An acidic loop beside a helix bearing an exposed tryptophan poses a double problem: a binder must find partners for clustered carboxylates, which are costly to take out of water, while also covering an aromatic ring. This site belonged to a NUDIX domain-containing protein from Pseudonocardiaceae, and the binder was an antibody Fv. All structures and changes in binding described here came from computation, not experiment.

Target: MNFQFAQKAVVIQDGALLMVRKSAEDPHNPNRWELPGGRMKSHESIDEHLCREIWEEVGLKVAPGRPLSIWSWTMNGGSGAVTVVAVARACDVLDGTITEDNRDEDDYLAESEWVPLDAVLGRDVIPSQEHVLREIVAASLLGASR

Starting Fv: VH: QVQLQESGPGLVAPSQSLSITCTVSGFELKISSVNWVRQPPGKGLEWLGMIRSDGTTRYNSALKSRLSISKDNSKSQVFLKMNSLHTDDTARYYCARRDKDNKDYWGQGTTVTVSS VL: DIVLTQSPASLSASVGETVTITCRASGNAYFALAWYQQKQGKSPQLLVYYISSLADGVPSRFSGSGSGTQYSLKINSLQPDDFGSYYCQHRHNKDKTFGGGTKLEIK

Here is the predicted structure of the unmutated complex.
Amino acid sequence: MNFQFAQKAVVIQDGALLMVRKSAEDPHNPNRWELPGGRMKSHESIDEHLCREIWEEVGLKVAPGRPLSIWSWTMNGGSGAVTVVAVARACDVLDGTITEDNRDEDDYLAESEWVPLDAVLGRDVIPSQEHVLREIVAASLLGASR
Amino acid sequence: QVQLQESGPGLVAPSQSLSITCTVSGFELKISSVNWVRQPPGKGLEWLGMIRSDGTTRYNSALKSRLSISKDNSKSQVFLKMNSLHTDDTARYYCARRDKDNKDYWGQGTTVTVSS
Amino acid sequence: DIVLTQSPASLSASVGETVTITCRASGNAYFALAWYQQKQGKSPQLLVYYISSLADGVPSRFSGSGSGTQYSLKINSLQPDDFGSYYCQHRHNKDKTFGGGTKLEIK
């Protein structure tokens, strides 16, 4: 049995959620929108991992906060199944501006965008994140004006 | 199983062009990037440039006007071309790749001497 | 482009000693700082990526640290196989820069 851990950042500013689009070359979810983040790869703490992923993908320095949602999915490969467990965490922006300049040379990401909360569910989102995104949007609209 | 191997001319005269081929195996160029790095004798490493999976390139800004990187995905080959050679371009030339899991792969390098 | 300045340029040490090599960046490198080892006549090998993550097969006596513009590679309990050259690297999508190198020689 193979398990992997992933973290996603929930960054909300001025009533908009930070999202990224998968590039057309992504083998699984081409052109679909998601929360920024990724799988934990090795010797990082969970805070270091999320900070690095967000800096790498969207160029922001963030303070990771409390978990907001947990979910999982299973991927099947030729050698067996991999279950990924993911946590979405609240993040505050500490510094930086949106840029794609820090990304890994082999990533499959296209533009990053601040998406108004009321427009998030109208995007073509990665199916495994649709439920999580619905929860985040509902909680954010109930929790106050921002 | 991942391998990269450089093949170049050995000796080249100044003002001419350098062409080096990197032949790869164990991964697919259509979904991977490859970097070029050189090392003059007794000196440090210098990044030259890269080609991404989609064929876009990035170059060392100091050398950009003289460099061209291209590839042939079906032949598993990446090409480095450098124009207007100087004796200072004498170096060992490497192709290298770091995959998304941060595993690092280098060729053994090929020495190019620029001399009359 | 970020410029990396390594110090010292060369270093002599005995087996069993602990040494530290530093890398100063002309601007904040954030997480994009790696360390390479190169033994004479061999290709470079990745030691550390993302400042402090050890590459596969690298002994735990190696450690990377730093933030902002100051970074270090520490080697505890030097072994004969550790002598060679060490390079820091800033890996940015637009540009990649190596430090000038540090040659570690046996005393």

Numbering is sequential along each chain. Heavy-chain and light-chain residues are marked HC and LC, and unmarked residues belong to the target. At the start, HC Ser33, HC Asn35, HC Arg97, LC Arg91 and LC Lys96 engaged the loop's Glu105 and Asp106, while CDR-L1 lay against the helix around Trp55. Each mutant was compared with its parent, the best design up to that point.

The double mutant LC F31L/S53K gave a predicted loss. LC Phe31 had packed against Cys51, Arg52 and Trp55, whereas LC Ser53 only grazed the loop from Ser42 to Glu44. The mutant could not be placed reliably on the target. Leucine may have covered the helix less well than a flat ring, but the lysine could equally have been responsible.

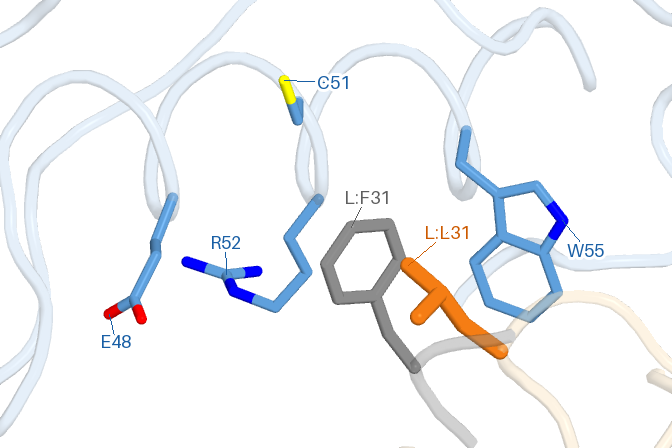
LC F31L near Cys51, Arg52 and Trp55, with the old side chain gray, the new one orange and target residues blue. Throughout, dashed lines are the polar contacts of just the one model drawn; the discussion ignores those that don't recur across predictions.

LC L54S left predicted binding about the same. The leucine had merely brushed His43, and serine made no lasting contact, suggesting that this CDR-L2 position contributed little. The parent was kept.

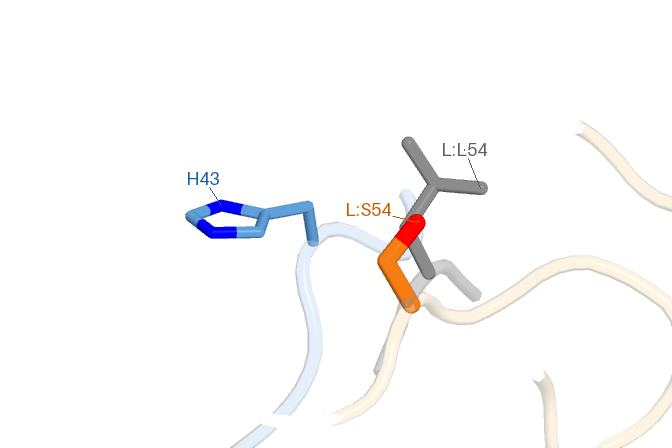
LC L54S beside His43.

With HC K100Y came a large predicted loss. The CDR-H3 lysine had hydrogen-bonded to Lys41 through its backbone, and the mutant had no dependable pose. Tyrosine has the same backbone groups, so that contact does not explain the result. Ring bulk, or removal of a positive charge near the acidic loop, might have mattered.

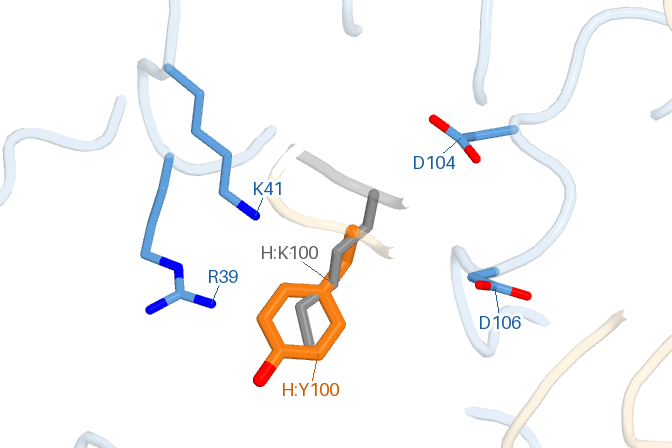
HC K100Y with Arg39, Lys41, Asp104 and Asp106.

LC Y30E was superior by the score and became the parent. Both tyrosine and glutamate packed against Trp55, so the contacts offered no clear reason for the gain. They did show that a polar side chain could lie against the indole in place of a ring.

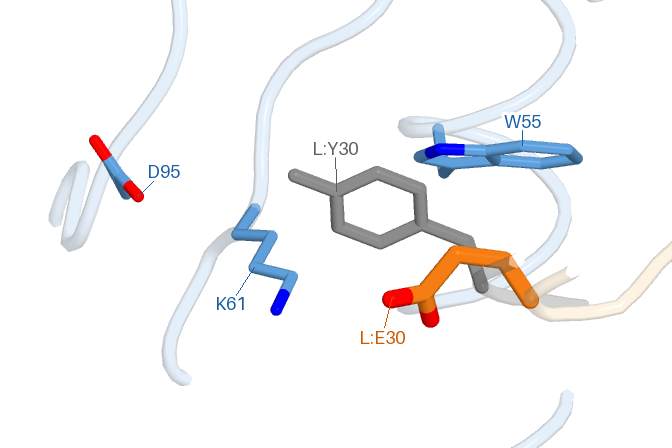
LC Y30E with Trp55, Lys61 and Asp95.

Combining HC R58Y/LC F31Y brought another predicted gain, and both mutations were carried forward. HC position 58, in CDR-H2, had no steady target contact before or after. LC Tyr31 preserved the packing on Cys51, Arg52 and Trp55 while adding a hydroxyl. The contacts did not reveal which mutation helped.

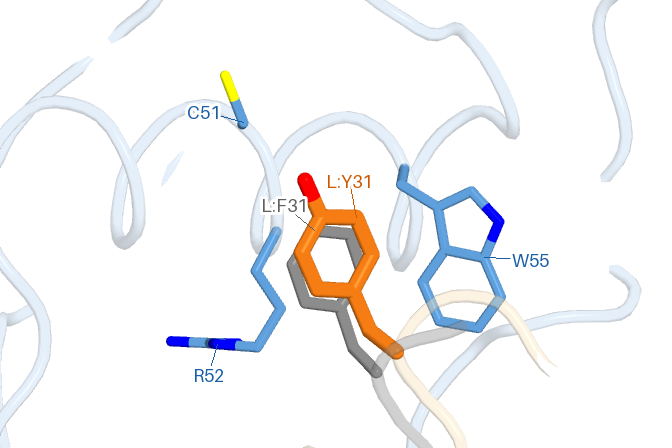
LC F31Y against Cys51, Arg52 and Trp55.

LC R91L proved inferior by the score. The CDR-L3 arginine had formed a salt bridge with Glu105, while leucine made no steady contact. LC Asn93 also shifted its hydrogen bonding from the Asp101 backbone to that of Arg103. The new contacts apparently could not make up for depriving a carboxylate of a cationic partner.

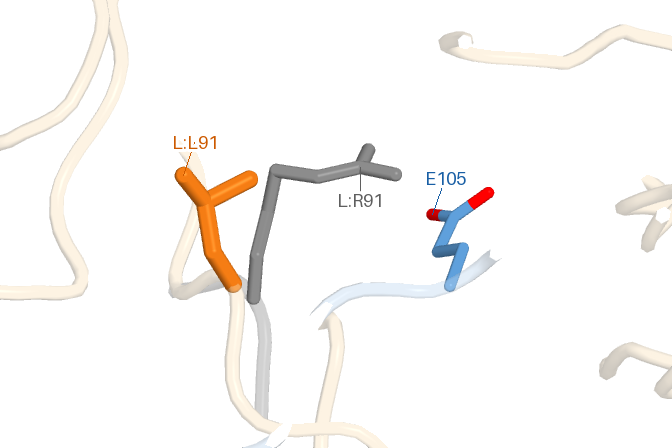
LC R91L beside Glu105.

For LC Y50H the prediction was essentially unchanged, and the tyrosine stayed. In this parent, the CDR-L2 tyrosine packed on Arg52 and Glu56 and hydrogen-bonded to Glu56 and Asp104. Histidine kept the Arg52 packing and the Glu56 hydrogen bond, so a smaller polar ring seemed sufficient.

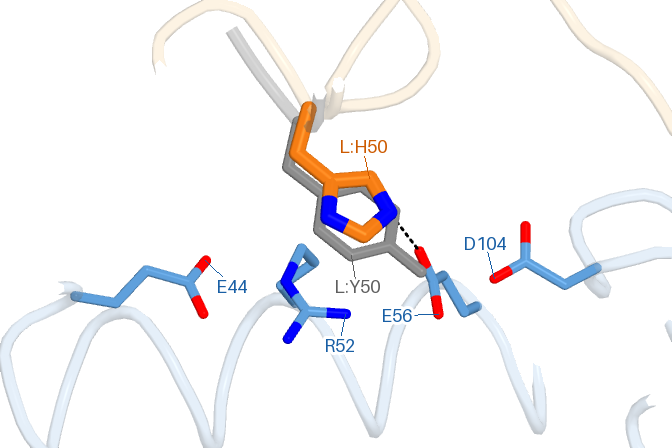
LC Y50H among Glu44, Arg52, Glu56 and Asp104.

HC S33E produced a large predicted loss. The CDR-H1 serine had hydrogen-bonded to Glu105 and Asp106, with its backbone also bonding to Asp106. No credible complex emerged with glutamate. Replacing a small donor with a longer, negative side chain probably introduced both crowding and repulsion.

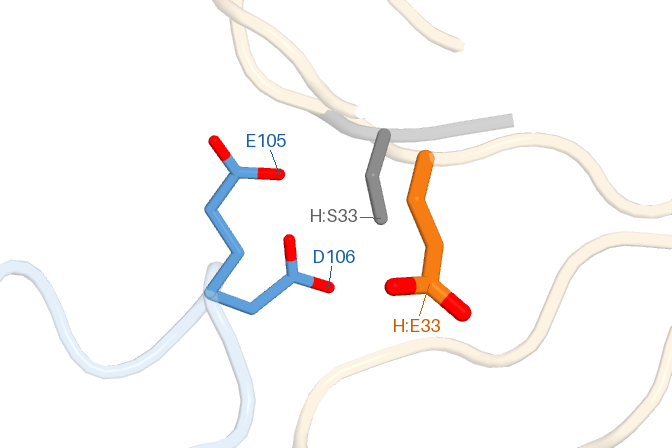
HC S33E next to Glu105 and Asp106.

By the score, LC Y50L was inferior to the parent. Leucine still packed against Arg52 and Glu56, but could not reproduce the tyrosine's hydrogen bonds. Together with the histidine result, this suggested that the position needed a polar ring able to bond to Glu56, and that packing alone was insufficient.

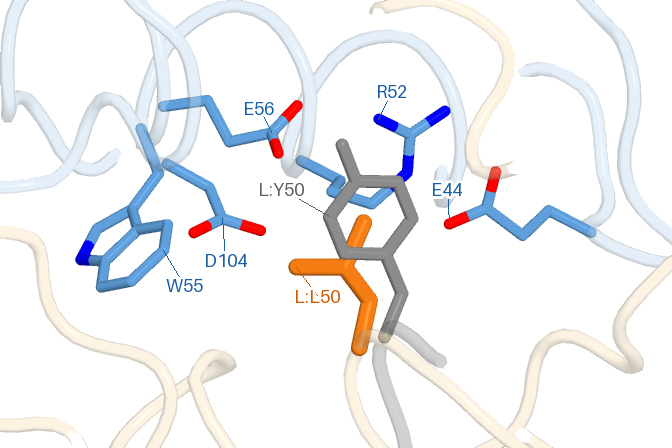
LC Y50L with Glu44, Arg52, Trp55, Glu56 and Asp104.

A large predicted loss followed HC R97A. Alanine could not replace the CDR-H3 arginine's salt bridge to Asp106. The bridge from LC Arg91 to Glu105 and the backbone bond from LC Asn93 to Asp101 also disappeared, implying that this arginine helped position the whole acidic loop.

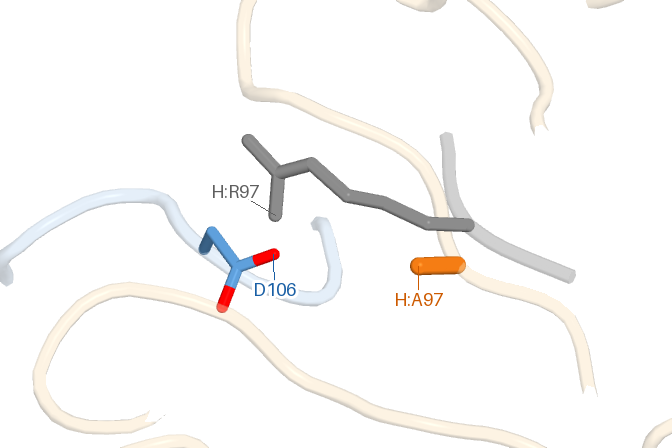
HC R97A beside Asp106.

LC H92R gave a predicted gain and was adopted. The CDR-L3 histidine had packed on Asp101, whereas arginine packed on Trp55. Its long chain and flat, charged tip suit an indole, and a cation–π interaction may have contributed, although the contact alone did not establish one.

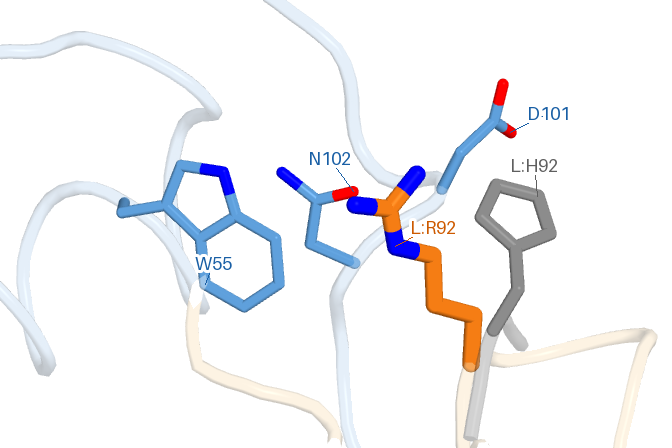
LC H92R with Trp55, Asp101 and Asn102.

The mutant LC S53N/N93L was superior by the score and took over as parent. LC Ser53 had only skimmed His43 and Glu44, while asparagine packed on Glu44 and hydrogen-bonded to it. LC Leu93 retained the backbone bond to Asp101 and packed against Asp101 and Glu105, a reminder that acidic residues also have carbon surfaces to cover. Elsewhere, HC Arg52 gained a bond to the Glu105 backbone, and LC Tyr50 shifted its packing from Glu56 to Trp55. Either mutation, or both, could have supplied the gain.

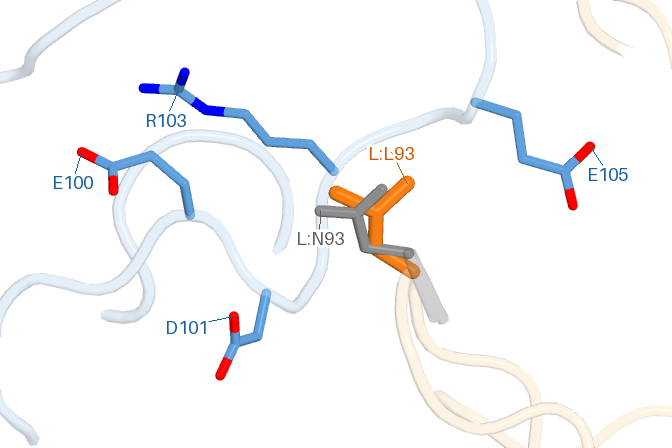
LC N93L with Glu100, Asp101, Arg103 and Glu105.

HC S53F made no appreciable difference to predicted binding and was not kept. Serine at this CDR-H2 position had no steady contact, whereas phenylalanine packed on Glu25, Asp106, Asp107 and Tyr108. HC Ser33 meanwhile switched from the Glu105 side chain to its backbone. The cost of shielding carboxylates from water may have cancelled the extra packing.

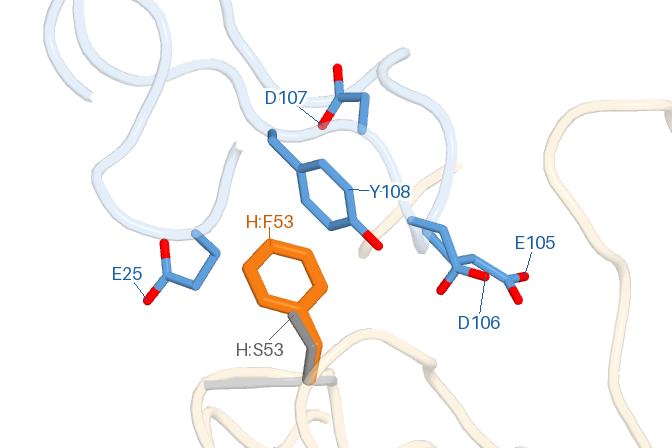
HC S53F among Glu25, Glu105, Asp106, Asp107 and Tyr108.

HC S33G/LC N53S resulted in a predicted loss. Glycine kept the backbone bond to Asp106 but lacked the hydroxyl that had engaged Glu105 and Asp106. Restoring LC Ser53 removed the Glu44 contacts, and LC Tyr50 left Trp55. Both mutations removed hydrogen bonds, so neither could be blamed alone.

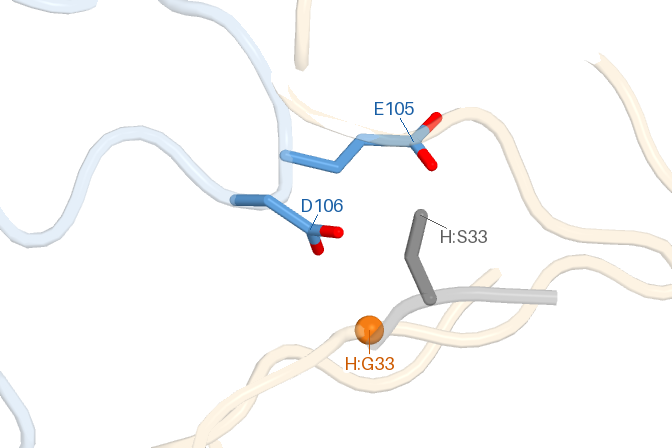
HC S33G beside Glu105 and Asp106.

LC E30V/L93N was far inferior by the score. LC Glu30 by now hydrogen-bonded to Trp55 as well as packing on it, and valine did neither. LC Asn93 kept the backbone bond to Asp101 and added one to the Glu100 backbone, but lost the leucine's packing. LC Tyr50 again left Trp55. Reduced coverage of both helix and loop was a plausible cause, though the mutations' effects were not separated.

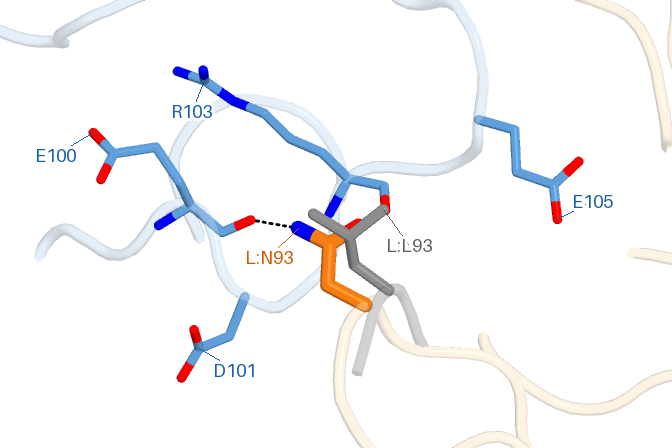
LC L93N with Glu100, Asp101, Arg103 and Glu105.

The best design overall carried HC R58Y and LC Y30E/F31Y/S53N/H92R/N93L. It showed a large predicted gain over the start, with a confidently modelled interface.

Final Fv: VH: QVQLQESGPGLVAPSQSLSITCTVSGFELKISSVNWVRQPPGKGLEWLGMIRSDGTTYYNSALKSRLSISKDNSKSQVFLKMNSLHTDDTARYYCARRDKDNKDYWGQGTTVTVSS VL: DIVLTQSPASLSASVGETVTITCRASGNAEYALAWYQQKQGKSPQLLVYYISNLADGVPSRFSGSGSGTQYSLKINSLQPDDFGSYYCQHRRLKDKTFGGGTKLEIK

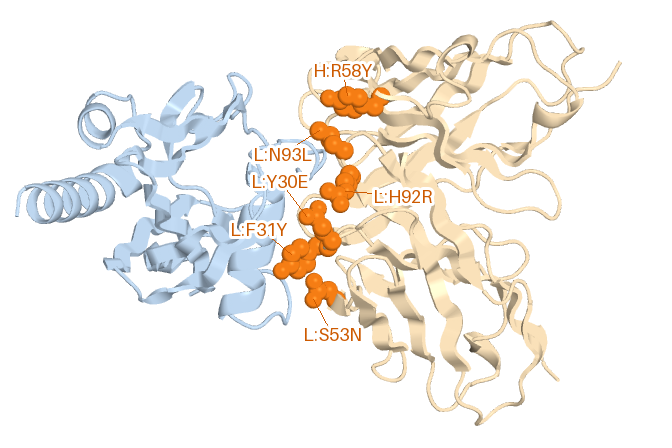
The final complex, with the target pale blue, the binder pale orange and side chains that differ from the start as orange spheres.

At the acidic loop, the predictions favored positive charges and small hydrogen-bond donors. HC Arg97 paired with Asp106, LC Arg91 and LC Lys96 with Glu105, HC Arg52 with Asp107, and LC Lys94 with Asp101, while HC Ser33 and HC Asn35 supplied neutral donors. Arginine was also preferred at LC 92, where it bonded to Asn102 in the final model. Leucine at LC 93 and asparagine at LC 53 were favored as a pair, the latter reaching Glu44.

At the helix, the predictions favored packing combined with polarity: glutamate at LC 30 against Trp55, an aromatic residue at LC 31 over Arg52 and Trp55, and a hydrogen-bonding ring at LC 50 for Glu56. They argued against removing the arginines at HC 97 or LC 91, or placing an acid at HC 33, tyrosine at HC 100 or leucine at LC 50. Extra hydrophobic contact at HC 53 offered no predicted benefit.